Designing a nanobody against a YlbF family regulator

Target, a YlbF family regulator from Campylobacterales: MNTVEMAYECACFKKSEYEAKKAFDNQQDAYNYANVLAELMNEEFCSTHQFVSQKTEDDNFIIGVFDNPNAGSCGTGSSDSSCDSGSCGC

Starting nanobody, numbered sequentially rather than by an antibody scheme: ELQLVESGGGLVQAGGSLTVSCAASGDLARFSLTGWSRQAPGKERELVAEINRRGRIKYADTVKGRFTISRDNAKNTLYLQMNSLKPEDTAMYYCAAYQIIDHNLYSHWGQGTQVTVSG

Modelled complex:
Amino acid sequence: MNTVEMAYECACFKKSEYEAKKAFDNQQDAYNYANVLAELMNEEFCSTHQFVSQKTEDDNFIIGVFDNPNAGSCGTGSSDSSCDSGSCGC
Amino acid sequence: ELQLVESGGGLVQAGGSLTVSCAASGDLARFSLTGWSRQAPGKERELVAEINRRGRIKYADTVKGRFTISRDNAKNTLYLQMNSLKPEDTAMYYCAAYQIIDHNLYSHWGQGTQVTVSG
């Protein structure tokens, strides 16, 4: 059994109905889910965060949530966003 | 309805090179992740290489520096260039595309192309 887990649940994630932690029967399925979900969130969520799948030492996966340094042209901390406080929707 | 057809497999001597191709019947660019996996007899299928929609690439540690994945979106074709081949690279090589539908992972696989490395 291998798991994929969000490092943090930002507002966009909480509204998305994805599971914060999901189990798979094998490592390859967990790996592919983590990569596909991270990429889906990078493309479909607001651009203020970037999501990166990371493999743990236990052969599980965590999706890291990081500030996107070039999140649009909004500037710092000033615009609406569908993703967590401090996010920016342009 | 996406069809993936691998080709280019065959017998090659250790140290040799081979390129396998994956032709898709549909638009590969709509999939978040595409790549190659392989399965040797009696072993579980393992990841070889993946490339995401934005061109980010990941390789299995066992093939880094020897294999190169590439994608031609105009031809809807995924490639795997394999150099410095070893007998342990012998496997059926599968092309795959992945997407999430309704919060579930769906995988699309080809039938595979056999690569046999003798040495």

All structures and outcomes described here were predicted by computation, and none was checked in an experiment.

1. Y98F removed the hydroxyl from the binder's Tyr98, a CDR3 residue that lay against the target's Asn32 and hydrogen-bonded to it. Computed binding was essentially unchanged, and the starting design remained the reference, the best design so far against which each step was judged. Phe98 kept the packing without the hydrogen bond, suggesting that the hydroxyl added little.

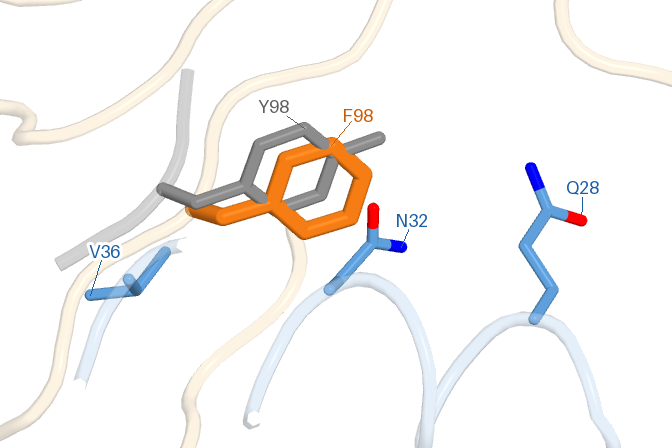
Y98F beside target Gln28, Asn32 and Val36, with the old side chain in gray, the new one in orange and target residues in blue. These views use one predicted model apiece and draw its polar contacts as dashes; the text follows the consensus of the predictions, so the two can differ.

2. Q99A shortened Gln99 in CDR3, which only grazed the target's Val36. The prediction hardly moved, and the substitution was not kept. Ala99 had no lasting contact with the target, so the glutamine's glancing touch was probably dispensable.

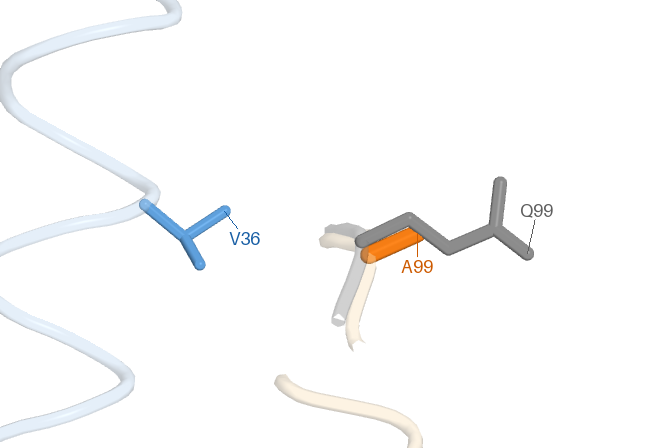
Q99A near target Val36.

3. L33I changed the branching of Leu33 in CDR1, which rested on the target's helical residues Asn35 and Val36. The variant was predicted to bind better and became the reference. Ile33 held those contacts and also reached Glu39, while the binder's Glu50 gained hydrogen bonds to target Tyr31 and Asn35. Binder residues Ser32, Ser37 and Lys58 lost contacts with Val36, Gln28 and Tyr31, respectively. The β-branched side chain may have seated the nanobody a little differently on the helix.

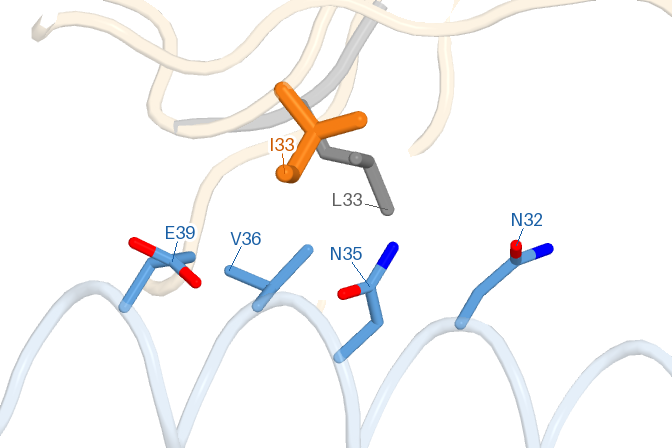
L33I with target Asn32, Asn35, Val36 and Glu39.

4. L105K put a positive charge in place of CDR3's Leu105, which nestled against target Asn32, Tyr33 and Val36. The result was a large predicted loss, and the substitution was discarded. The variant could not be placed reliably on the target, leaving its contacts unknown. A plausible cause was the cost of burying a charged amine where a nonpolar side chain had fitted.

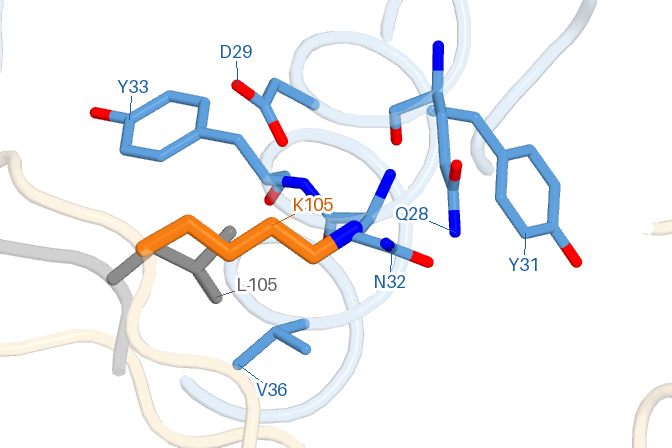
L105K laid onto the reference's pose, with target residues including Asp29, Asn32, Tyr33 and Val36.

5. Y98F/N104E combined two CDR3 substitutions. Tyr98 now lay against target Asn32 and Val36, whereas Asn104 had no stable partner on the target. Computed binding went up, and both were carried forward into a new reference. Phe98 touched Asn32 and Glu104 made no steady contact, so the contacts did not explain the gain. Y98F alone had been neutral, which hinted at a role for Glu104, but that comparison predated Ile33 and could not settle the credit.

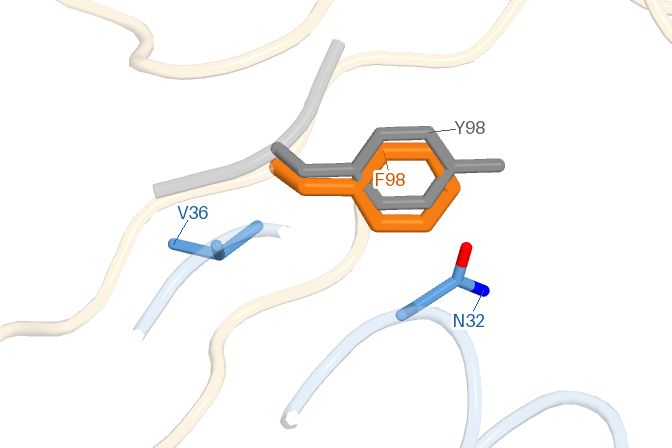
Y98F with target Asn32 and Val36.

6. F98A/L105Q removed the binder's ring from target Asn32 and put a polar amide in place of the leucine covering Asn32, Tyr33 and Val36. The modelled interface deteriorated sharply, and the reference stood. No trustworthy arrangement of the complex emerged. Loss of nonpolar packing in CDR3 was the likely cause, although the damage could not be divided between the substitutions.

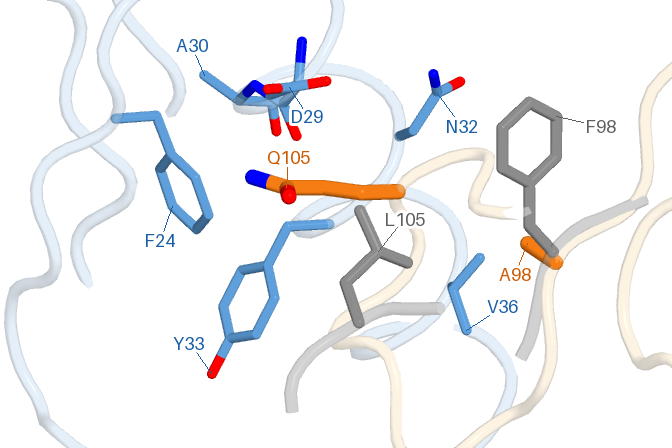
F98A/L105Q laid onto the reference's pose, with target residues including Asn32, Tyr33 and Val36.

7. S107Q lengthened Ser107 in CDR3, which had no regular contact with the target. Predicted binding stayed about level, so serine was retained. Gln107 did form a hydrogen bond to target Asp29. Such a bond can largely replace bonds to water, which may be why it brought no clear benefit.

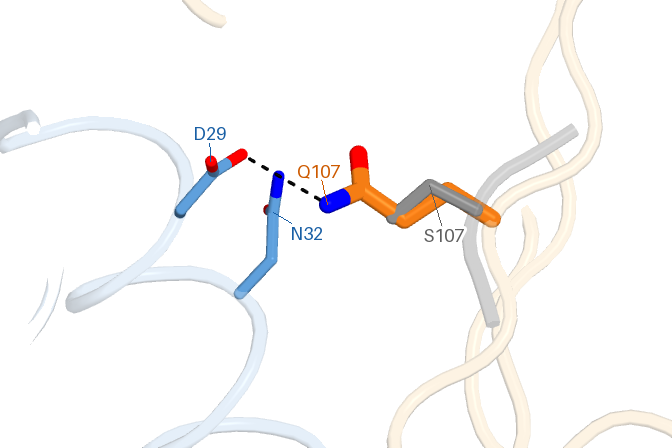
S107Q near target Asp29 and Asn32.

8. I100T placed a smaller, more polar residue in CDR3, where Ile100 sat among the target's Tyr18, Tyr33, Val36, Leu37 and Leu40. This variant was predicted to bind far worse and was dropped. Its position on the target was too uncertain for contacts to be assigned. Because threonine keeps isoleucine's β-branch, the result suggested that this hydrophobic patch needed nonpolar bulk as well as a similar shape.

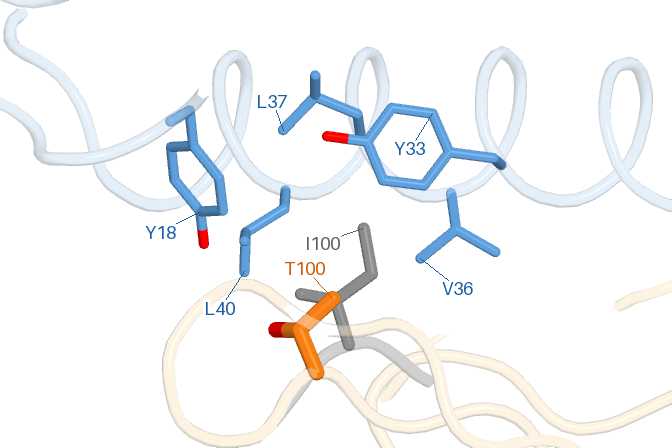
I100T with target Tyr18, Tyr33, Val36, Leu37 and Leu40.

9. N52H/F98L altered Asn52 in CDR2, which touched and hydrogen-bonded to target Glu39, along with the binder's Phe98, which lay on Asn32. Computed binding went down, and neither substitution was kept. His52 preserved both interactions with Glu39, and Leu98 touched Asn32 and Val36. The binder's Arg45 also met target Gln28, and its Arg54 formed a salt bridge with Glu39. These contacts offered no clear reason for the loss; leucine may have been a poor stand-in for a flat ring, but the histidine could equally have been responsible.

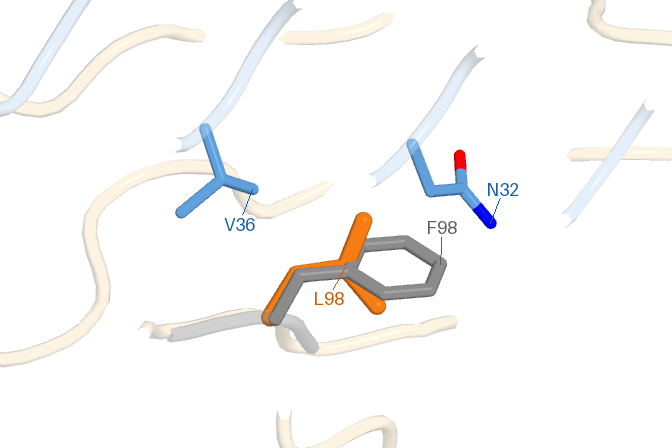
F98L with target Asn32 and Val36.

10. K58R exchanged one positive side chain for another in CDR2, where Lys58 by now hydrogen-bonded to target Tyr31. There was no appreciable predicted gain or loss, and lysine stayed. Arg58 merely brushed target Tyr31, Asn35 and Ser53, while the binder's Ile33 picked up a contact with Glu39. These small changes may have offset each other.

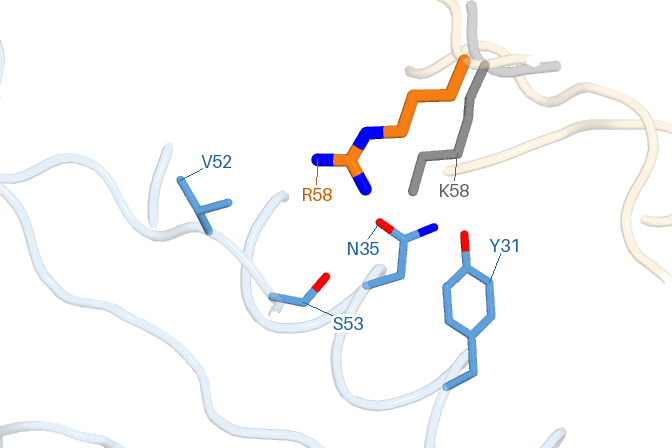
K58R near target Tyr31, Asn35, Val52 and Ser53.

11. F98W enlarged the CDR3 ring that rested on target Asn32. A predicted loss followed, leaving the reference as it was. Trp98 reached Val36 as well as Asn32, and salt bridges appeared from binder Arg54 to target Glu39 and from binder Glu104 to target Lys22. The added contacts did not account for the outcome, though the larger ring may have fitted awkwardly against the helix.

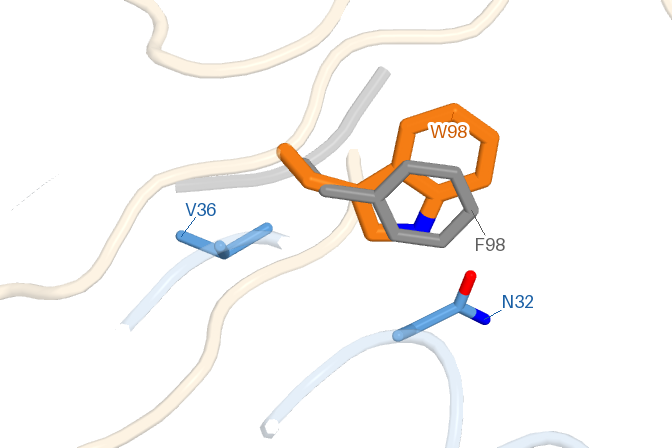
F98W with target Asn32 and Val36.

12. I33E/E50D introduced a charge at the binder's Ile33, which lay on target Asn35 and Val36, and shortened CDR2's Glu50, which leaned on Tyr31 and hydrogen-bonded to both Tyr31 and Asn35. The modelled interface deteriorated, and the pair was rejected. Glu33 kept the same neighbours, while Asp50 held Tyr31 but lost the bond to Asn35. The salt bridges of step 11 appeared again. Either a carboxylate against nonpolar Val36 or the shorter reach of aspartate could have caused the loss.

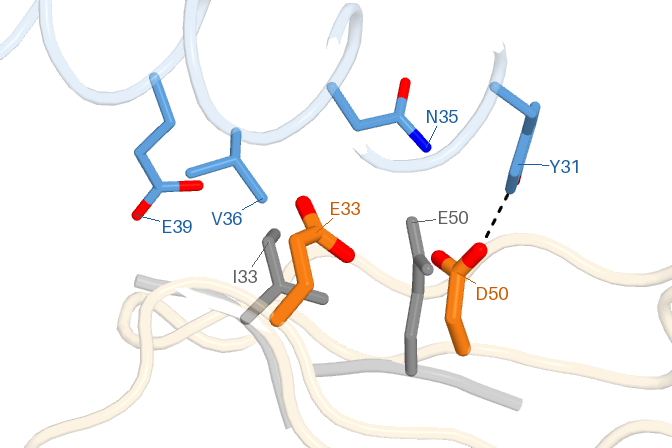
I33E/E50D with target Tyr31, Asn35, Val36 and Glu39.

13. F98S replaced the binder's ring on target Asn32 with a small polar side chain. The variant was predicted to bind worse and was set aside. Ser98 no longer reached Asn32 and only skimmed Val36. Taken with the other variants at this position, this suggested a preference for a ring of phenylalanine's or tyrosine's size.

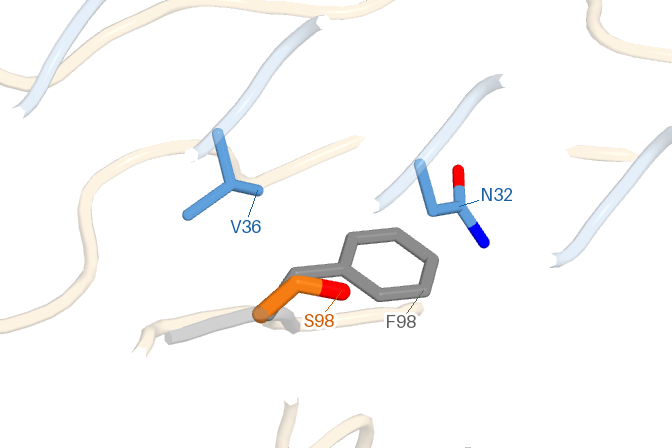
F98S with target Asn32 and Val36.

14. N52R/R54D rearranged the charges of CDR2. Asn52 had touched and hydrogen-bonded to target Glu39, while Arg54 had bonded to the backbone of target Asn42 and lain against Glu43. Computed binding went down, so the reference was retained. Arg52 made a salt bridge with Glu39, but Asp54 sat close to that same negative residue, and the binder's Glu50 lost its bond to Asn35. Repulsion may have outweighed the new bridge, although neither substitution was tested alone.

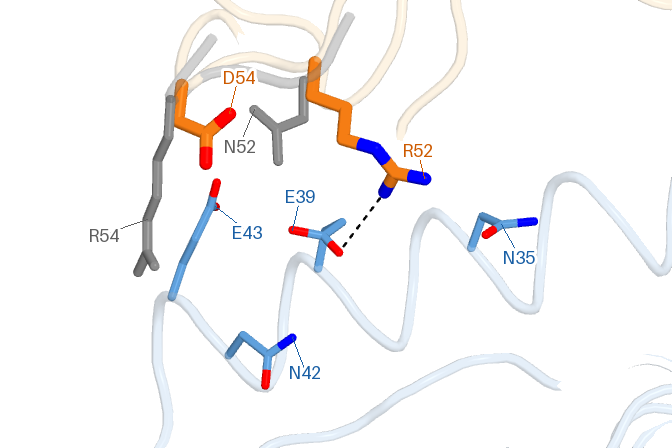
N52R/R54D with target Asn35, Glu39, Asn42 and Glu43.

15. S32P put proline into CDR1 in place of Ser32, which in the current reference touched target Val36. The modelled interface improved, and the variant became the reference. Pro32 covered both Val36 and Leu40. The binder's Arg54 and Glu104 formed salt bridges with Glu39 and Lys22, respectively, and its Leu105 traded contact with Val36 for Asp29. Since the same bridges had appeared in poorer variants, the likelier reason was added nonpolar packing, perhaps helped by a stiffer loop.

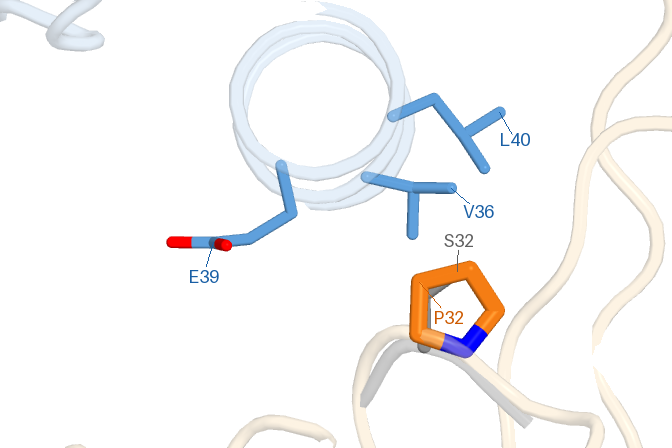
S32P with target Val36, Glu39 and Leu40.

16. D102N neutralized Asp102, a CDR3 residue with no persistent target contact. Predicted binding was much the same, and the substitution was not adopted. Asn102 likewise found no partner, so the charge here probably mattered little.

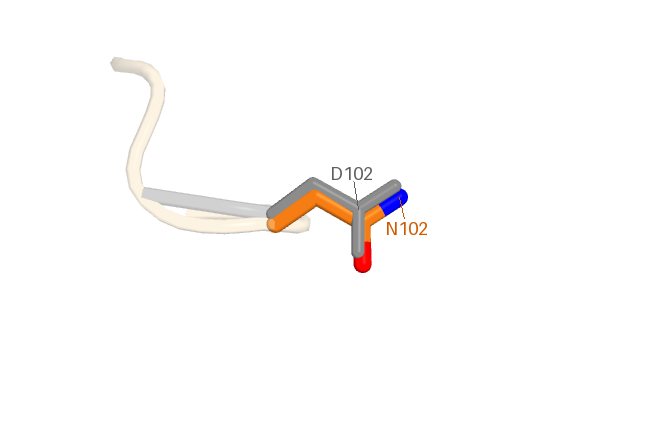
D102N, with no target residue near enough to be drawn.

The best design overall came from step 15 and carried S32P/L33I/Y98F/N104E. It was predicted to bind far better than the starting nanobody, with moderate confidence in the modelled interface.

Final nanobody: ELQLVESGGGLVQAGGSLTVSCAASGDLARFPITGWSRQAPGKERELVAEINRRGRIKYADTVKGRFTISRDNAKNTLYLQMNSLKPEDTAMYYCAAFQIIDHELYSHWGQGTQVTVSG

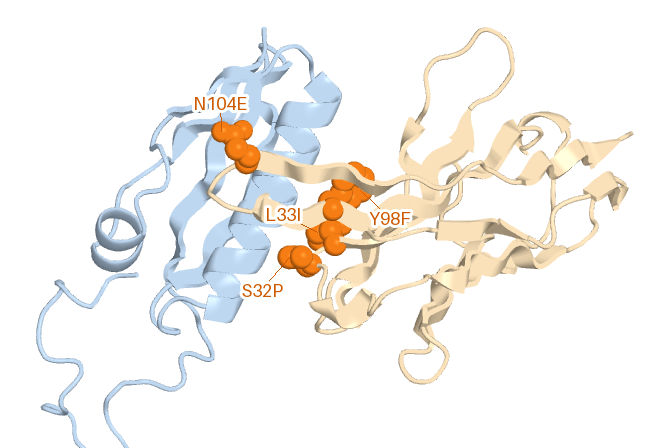
The final complex, with the target in pale blue, the binder in pale orange and side chains that differ from the start as orange spheres.

For this target, the predictions favored nonpolar packing along the helical surface from Asn32 to Leu40. The binder's Ile100, on the patch around target Tyr33, Val36 and Leu40, and its Leu105, beside Asn32 and Tyr33, were the most sensitive positions tested, and both appeared to need bulky aliphatic side chains. In CDR1, Pro32 and Ile33 were preferred against target Val36, while binder position 98 did best with a single aromatic ring.

Around this core, the favored design offered polar partners, whose individual worth was mostly untested. Binder Glu50 hydrogen-bonded to target Tyr31 and Asn35, binder Asn52, Arg53 and Arg54 faced the acidic Glu39 and Glu43, binder His103 met the target's Ser16 to Tyr18, and binder Glu104 paired with Lys22. The predictions argued against polar or charged residues in the core and against either serine or tryptophan at position 98. Less certainly, because they came in pairs of substitutions, acids at binder positions 33 and 54 and a shorter side chain at 50 were also disfavored. An extra hydrogen bond or salt bridge was not, by itself, a reliable sign of better predicted binding.